# Shaping a nanobody interface against a BrnT family toxin

The starting design is a nanobody (VHH) that sits across several strands and neighboring loops of a bacterial BrnT family toxin.

Target sequence: MLFEWDELKNLRNVQKHGISFEDAARIFEQPALTYFDRGGPYGEDRYIAIGFVGGTLATVVFVQRGEQLTRIISARKATRQEERQYERGY

Starting design: EVQLVESGGGLVQAGGSLRLSCAASGSISSINQMGWYRQAPGKQRVVVASIISNGMKMYSNSVKGRFTISRDNAKNTVYLQMNSLKPEDTAVYYCWLFDSSLRQYWGQGTQVTVSS

Predicted structure:
């Protein structure tokens, strides 16, 4: 997968959540629970991935542009509820 | 209880093709996501391709343009068409899925060996 993002949003995400979009892209190195979130502007659908970024369970919002390009929109630590959802698969 | 059964692995010459199949059976309410991971000897298991219930597909960069994932919802089956195979594609290929209750299941794996 190839990745892109808005660099100003990346800097703000580091400031607010302590996770860079460079690191968030690694969520797909291990199984990540991925599901459709909602339709986006200009027909671009948004998805959520719940999975590990390093040693931290994270939630990444992204847009999939075709089968090859992933645009990262935001990344944060998973909530307790999201942790329970992810652990059900074990 | 859900069971995953992989088939279609084997030995093939570089440049050849294989088609992997994975059928999900048992008490399945619905499937949210299916896909393929692979593990080469001494390496971590890594993503190959996945497909979610709305038909969105994702591929690792290393297989882009050579592999195609598809699913047959009526049969609860996912396929991986592997073309232009290379020796670095040699691995055990694992089917996996998330169901609608977000439970994760793995198959036993099928060996793919690509000789040069």
């Amino acid at each position: 997968m190839l990745f892109e993002w808005d660099e100003l949003k990346n800097l703000r995400n580091v400031q607010k959540h302590g996770i860079s979009f460079e690191d968030a892209a690694r969520i797909f190195e291990q199984p990540a629970l991925t599901y459709f979130d909602r339709g986006g502007p200009y027909g671009e659908d948004r998805y959520i991935a719940i999975g590990f970024v390093g040693g931290t369970l994270a939630t990444v919002v992204f847009v999939q542009r075709g089968e090859q390009l992933t645009r990262i929109i935001s990344a944060r630590k998973a909530t307790r509820q999201e942790e329970r959802q992810y652990e059900r698969g074990y | 209880e859900v069971q995953l059964v992989e088939s279609g692995g084997g030995l093939v010459q570089a440049g050849g093709s294989l088609r992997l199949s994975c059928a999900a059976s048992g008490s399945i309410s619905s499937i949210n996501q299916m896909g393929w991971y692979r593990q080469a000897p001494g390496k971590q298991r890594v993503v190959v391709a996945s497909i979610i219930s709305n038909g969105m597909k994702m591929y690792s960069n290393s297989v882009k343009g050579r592999f195609t994932i598809s699913r047959d919802n009526a049969k609860n089956t996912v396929y991986l068409q592997m073309n232009s195979l290379k020796p670095e594609d040699t691995a055990v290929y694992y089917c996996w899925l998330f169901d609608s209750s977000l439970r994760q299941y793995w198959g036993q794996g099928t060996q793919v060996t690509v000789s040069s």

All structures and binding outcomes here are computed predictions, not measurements. Residues are numbered sequentially along each chain, without an antibody numbering scheme.

In CDR1, N32 and Q33 hydrogen-bond to the backbone of target T34. CDR2 lays I52, M56 and M58 over a patch that includes target F28, T34, Y47 and F62, while K57 and Y59 reach target E67. In CDR3, F98 and L102 meet target L33, and nearby the framework residue Y37 rests against target P31.

Each step alters the current lead, the best design so far, and is judged against it.

## The CDR2 and CDR3 contact patches

Step 1 combines M56Q and F98W. Binder M56 lies against target Y47, F62 and Q64, and binder F98 against target A32 and L33. The pair is predicted to weaken binding greatly and is dropped. No reliable bound arrangement emerges. Glutamine may be too polar for the aromatic patch, or tryptophan too bulky for its site, but their effects cannot be separated.

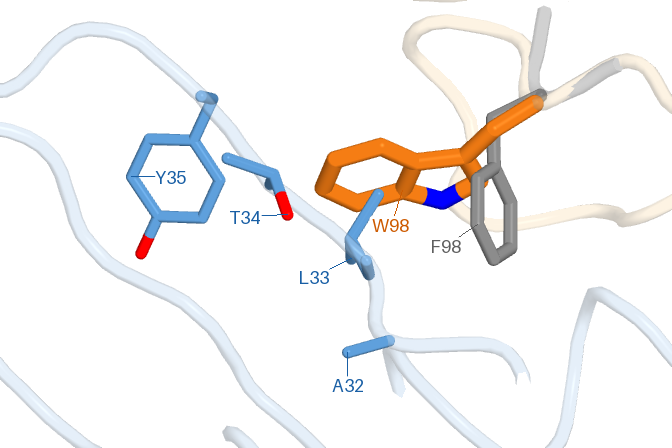
F98W, overlaid on the earlier design's pose near target A32, L33, T34 and Y35, with the old side chain gray, the new one orange and target residues blue. Each close-up shows one of several predicted models, with close polar atoms joined by dashes; the text goes by what most predictions agree on, which may be fewer bonds.

Step 2 makes the substitution M58F, at a methionine that touches target M1, F28, T34, F62 and Q64. The result is a predicted loss, so methionine stays. The variant cannot be placed with confidence. Both side chains are hydrophobic, but a flexible chain can probably bend among these neighbors where a rigid ring cannot.

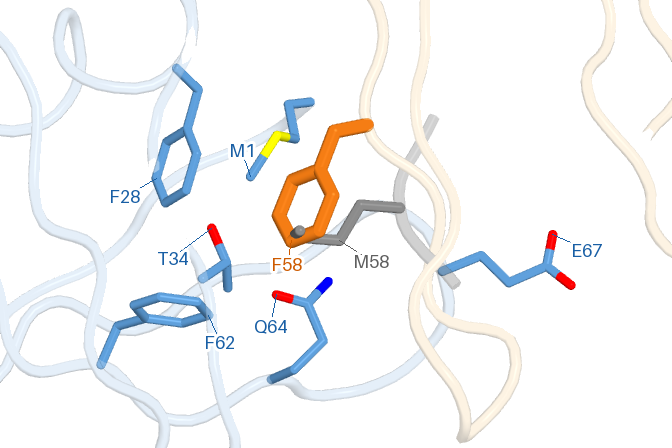
M58F among target M1, F28, T34, F62, Q64 and E67.

Step 3 pairs N32T with L102F. Binder N32 hydrogen-bonds to the backbone of target T34, and binder L102 contacts target L33 and Q85. This variant is expected to be a stronger binder and becomes the current lead. Its T32 holds no steady contact, F102 keeps the leucine's partners, and binder R103 now meets target G89. The larger ring may cover target L33 well enough to outweigh the lost hydrogen bond, although neither substitution is tested alone.

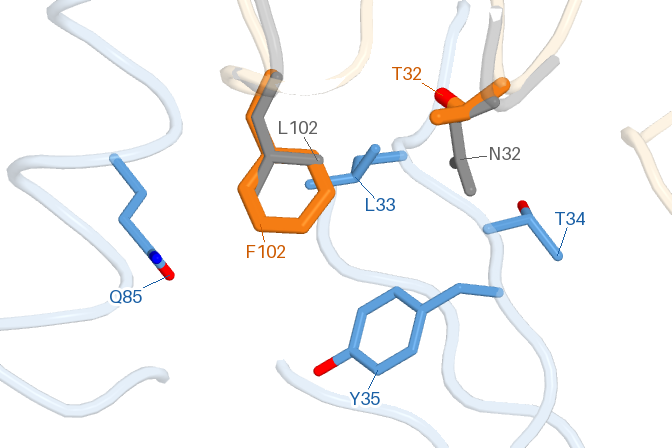
L102F and N32T beside target L33, T34, Y35 and Q85.

Step 4 introduces W96Y at the base of CDR3, where the tryptophan rests on target P31. The substitution is predicted to strengthen binding and is carried forward. Tyrosine keeps the proline contact, binder F98 now reaches that proline too, and binder I52 gains target Y35. Aromatic rings stack well against proline, and a smaller one may let the surrounding surfaces settle closer.

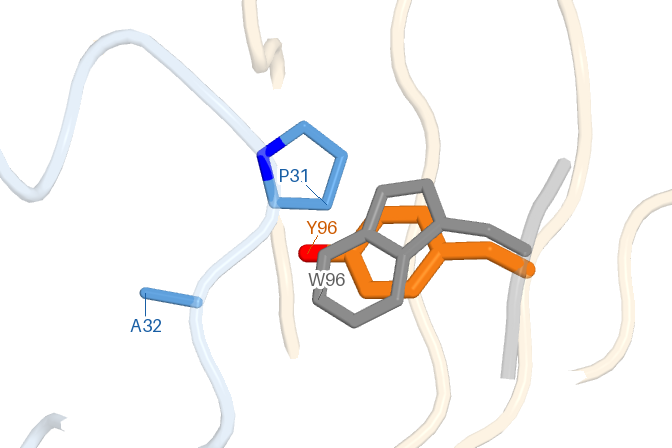
W96Y next to target P31 and A32.

Step 5 tests S101I, at a CDR3 serine that only grazes target Q85. A large predicted loss follows, and serine is retained. With no dependable model of the complex, the contacts do not explain why. A bulky, branched side chain might disturb the loop that presents binder F98 and F102.

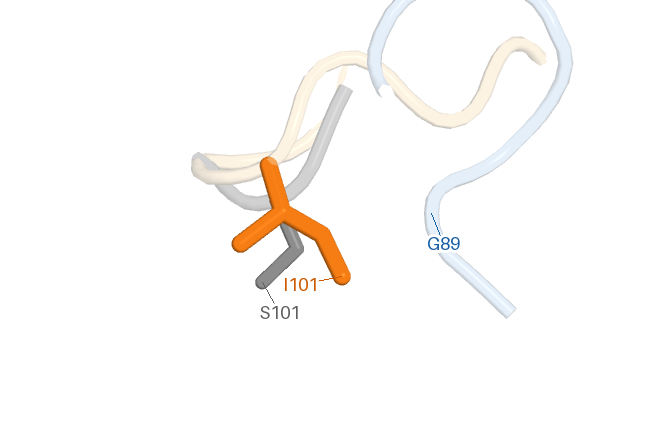
S101I, overlaid on the earlier design's pose, with target G89.

## CDR2, the strand face and the E67 loop

Step 6 makes I52Y. The isoleucine is nestled against target T34, Y35 and Y47. The variant is expected to be a much weaker binder and is set aside. It has no convincing bound position, plausibly because a long aromatic side chain cannot fit a space suited to compact isoleucine.

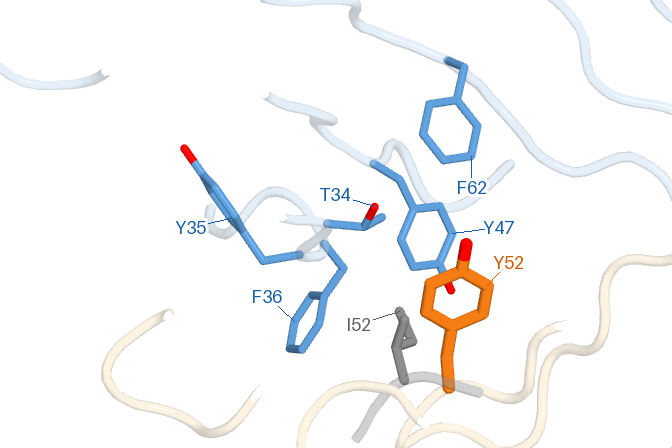
I52Y among target T34, Y35, F36, Y47 and F62.

Step 7 combines T32N, a return to the starting residue, with Y59R. Binder T32 only brushes target L33, T34 and Y35. Binder Y59 shares a backbone hydrogen bond with target M1 and leans on target E67. Together the substitutions give a predicted gain, and both enter the current lead.

Binder N32 recovers its hydrogen bond to the backbone of target T34. Binder R59 forms a salt bridge and a backbone-to-backbone hydrogen bond with target E67, and lies along both E67 and Q68. In the framework, R45 gains contact with target Q30, and N61 with target L2. Pairing a positive side chain with the acidic loop is a plausible benefit, but the restored asparagine may share the credit.

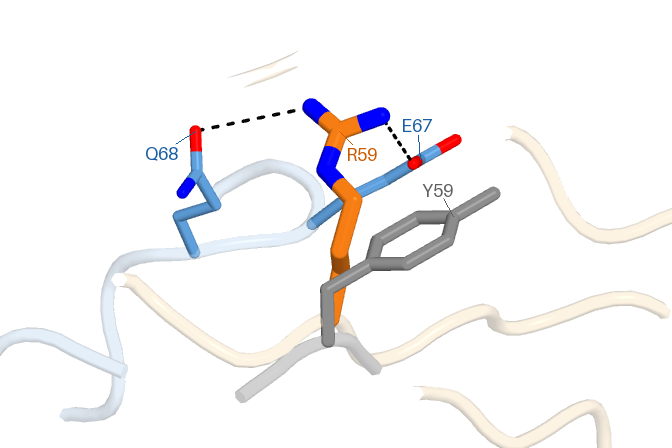
Y59R beside target E67 and Q68.

Step 8 brings together I52V and M56H. Binder I52 contacts target T34, Y35 and Y47, while binder M56 spans target Y47, F62 and Q64. Binding is predicted to weaken sharply, and neither substitution is kept. The complex cannot be modelled reliably. Valine is shorter than isoleucine, and histidine is more polar and rigid than methionine, so either could loosen the packing around target Y47.

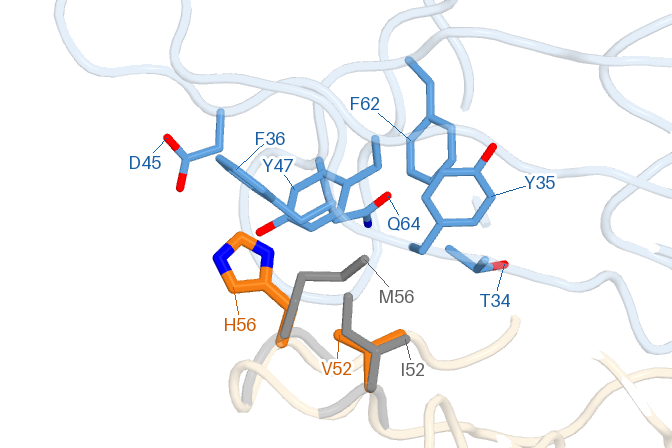
M56H and I52V, overlaid on the earlier design's pose, with target residues including T34, Y35, Y47, F62 and Q64.

Step 9 applies I52Y to the current lead, whose isoleucine still touches target T34, Y35 and Y47. As in step 6, the predicted loss is large, and isoleucine stays. Again no trustworthy placement appears, which suggests a local problem of fit that the changes at binder positions 32 and 59 do not relieve.

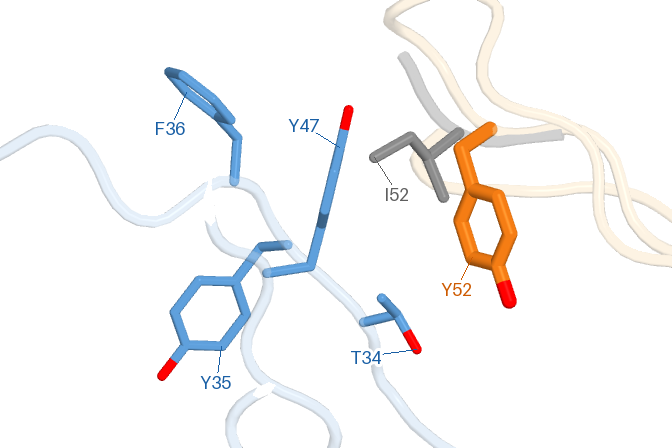
I52Y with target T34, Y35, F36 and Y47.

Step 10 pairs I52L with Q104N. Binder I52 has the same partners as before, and binder Q104 lies against target Y90 in the current lead. This design is expected to bind far more weakly and is discarded.

Binder L52 keeps target T34 and Y47 but loses Y35, and the shorter N104 merely skims target Y86. Farther away, binder R45 loses its packing and backbone hydrogen bond with target Q30, and binder V47 loses its backbone bond with target E29. Even conservative substitutions may therefore shift how the whole nanobody sits, though either could be responsible here.

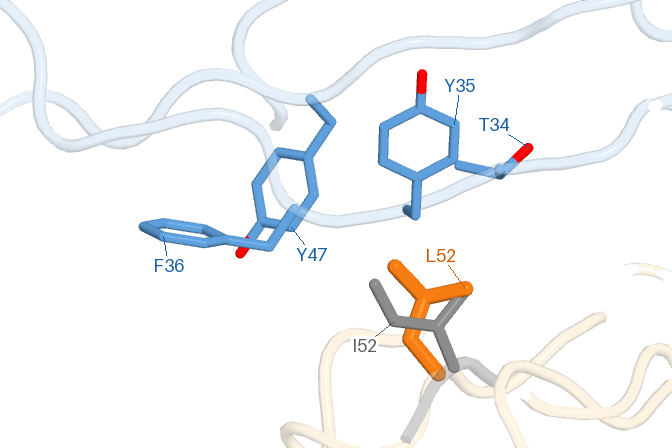
I52L against target T34, Y35, F36 and Y47.

## Around target L33 and Y47

Step 11 combines K57R and F98D. The lysine contacts target E67, and the phenylalanine covers target P31, A32 and L33. The outcome is a large predicted loss, leaving the current lead unchanged. No clear binding mode is found. Arginine preserves the lysine's charge, whereas aspartate puts a charge against a nonpolar stretch, making F98D the likelier cause on chemical grounds alone.

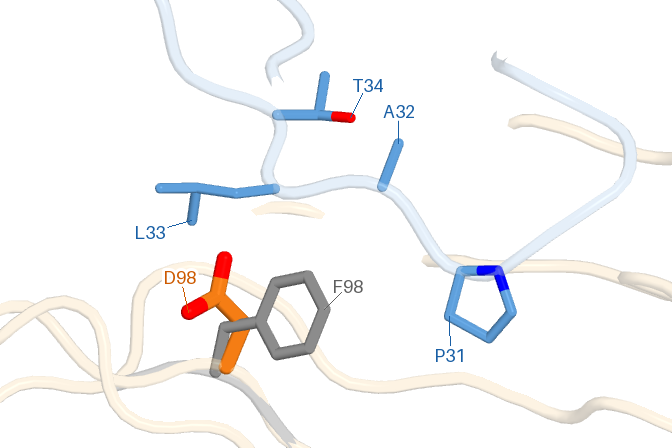
F98D, overlaid on the earlier design's pose, near target P31, A32, L33 and T34.

Step 12 makes N54S and M56L. Binder N54 hydrogen-bonds to target Y47, and binder M56 rests on target Y47, F62 and Q64. The pair is predicted to weaken binding and is not adopted. Serine keeps the hydrogen bond and leucine keeps the methionine's partners, while binder W106 loses touch with target Y90. The local contacts do not explain the result, although the same partners may be held with poorer geometry.

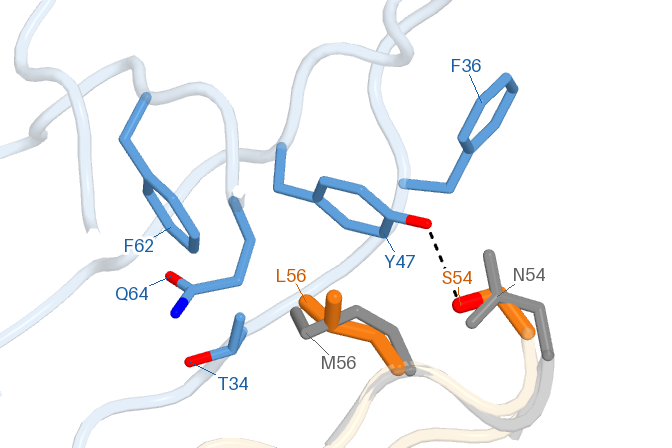
M56L and N54S with target T34, F36, Y47, F62 and Q64.

Step 13 joins Q33R to K57R. Binder Q33 hydrogen-bonds to the backbone of target A32 and T34 and presses against T34, while binder K57 touches target E67. A much weaker binder is expected, so both original residues remain. The variant's position on the target is uncertain. Glutamine's amide can both donate and accept hydrogen bonds, and the longer, donor-only arginine probably suits this backbone less well. However, K57R also appears in step 11 and may contribute to both losses.

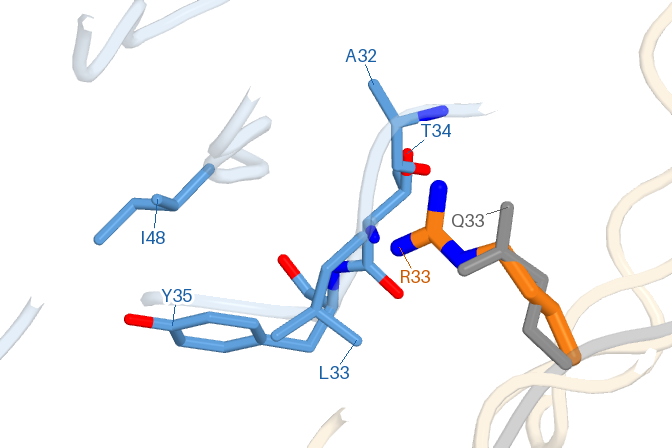
Q33R, overlaid on the earlier design's pose, near target A32, L33, T34, Y35 and I48.

## CDR3 and the surface around target P31

Step 14 tests Y96F, removing the hydroxyl from the ring that sits on target P31. This brings a predicted loss, and tyrosine is kept. Binder F96 makes no stable contact. Binder Y37 gains hydrogen bonds to the backbone of target F28 and Q30, along with packing against Q30, but binder R45 and V47 lose the same contacts as in step 10. The hydroxyl has no identified hydrogen bond to the target, so it may act indirectly by positioning the ring and nearby framework.

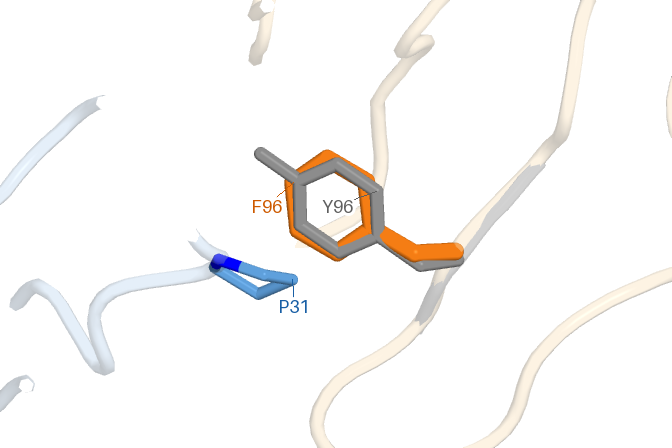
Y96F beside target P31.

Step 15 combines Y96L with F102L, which restores the starting leucine. Binder Y96 rests on target P31, and binder F102 on target L33, Y35 and Q85. Binding is predicted to weaken, so the current lead stands. Binder L96 scarcely reaches the proline, L102 gives up target Y35, and the same R45 and V47 contacts disappear. The leucines probably cover less surface than the rings, though the share of each is unknown.

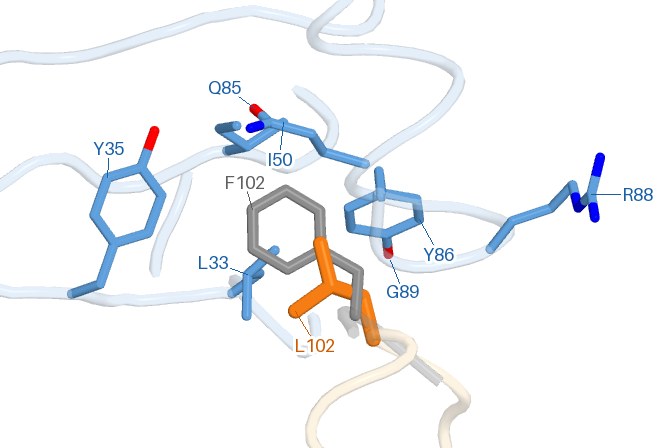
F102L with target residues including L33, Y35, Q85 and Y86.

Step 16 pairs F98Y with F102R. Both phenylalanines touch target L33, with the first also covering target P31 and A32 and the second target Y35 and Q85. The predicted loss is large, and the pair is rejected. No well-defined complex results. Adding a hydroxyl and a positive charge around a hydrophobic leucine may make this patch costly to bury.

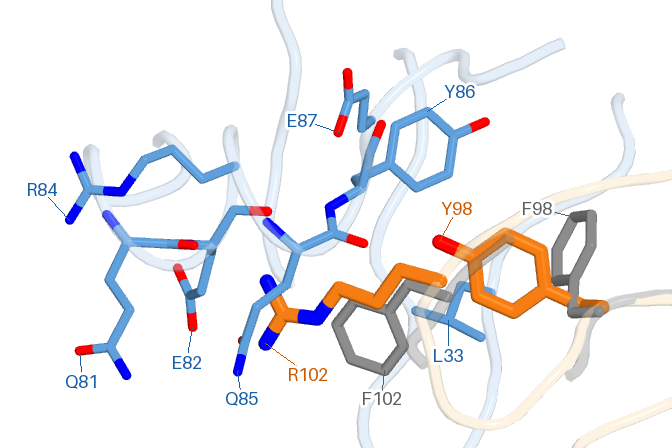
F102R and F98Y, overlaid on the earlier design's pose, with target residues including L33, E82, Q85 and Y86.

Step 17 makes I52P and Y96H. Binder I52 contacts target T34, Y35 and Y47, and binder Y96 contacts target P31. These substitutions are predicted to weaken binding greatly, and neither is retained. The variant finds no reliable seat on the target. Proline may distort the CDR2 backbone, and the smaller, more polar histidine may cover the target proline poorly.

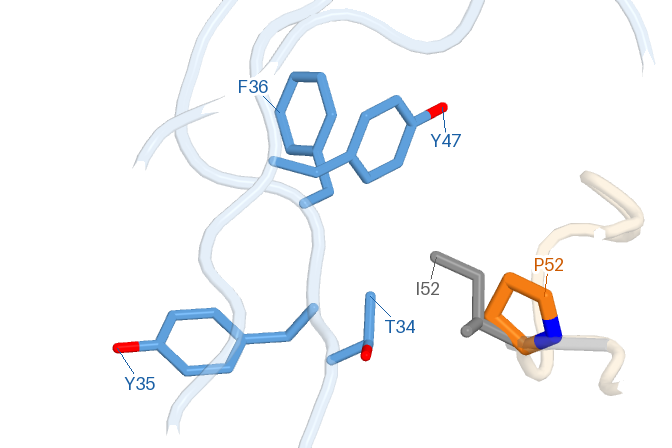
I52P, overlaid on the earlier design's pose, near target T34, Y35, F36 and Y47.

## The whole interface

The best design overall is the one from step 7: EVQLVESGGGLVQAGGSLRLSCAASGSISSINQMGWYRQAPGKQRVVVASIISNGMKMRSNSVKGRFTISRDNAKNTVYLQMNSLKPEDTAVYYCYLFDSSFRQYWGQGTQVTVSS

It differs from the start by Y59R, W96Y and L102F, since position 32 has returned to asparagine. It is expected to be a much stronger binder than the starting design, with moderate confidence in the modelled interface.

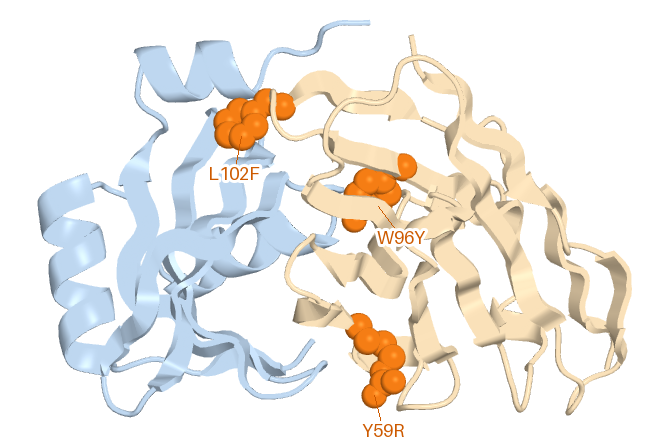
The whole final complex, with the target pale blue, the binder pale orange and side chains that differ from the start as orange spheres.

Over the target's nonpolar stretch from P31 to L33, the predictions favor aromatic rings at binder positions 96, 98 and 102. The evidence is clearest at 96, where tyrosine outperforms both tryptophan and phenylalanine in single substitutions. Support for phenylalanine at 98 and 102 comes only from paired changes.

On the strand face around target T34, Y47 and F62, they favor nonaromatic hydrophobic side chains: compact isoleucine at binder position 52 and flexible methionines at 56 and 58. Polar contacts border these patches. The preferred design offers the amides of N32 and Q33 to the target backbone, N54 to target Y47, and the positive R59 to target E67, while framework R45 and V47 hold target Q30 and E29.

The predictions argue against aromatic rings at binder positions 52 and 58 and against isoleucine in place of the small S101. More tentatively, they disfavor charges at 98 or 102, polar replacements at 56, arginine at 33 or 57, and changes that draw the framework away from target E29 and Q30.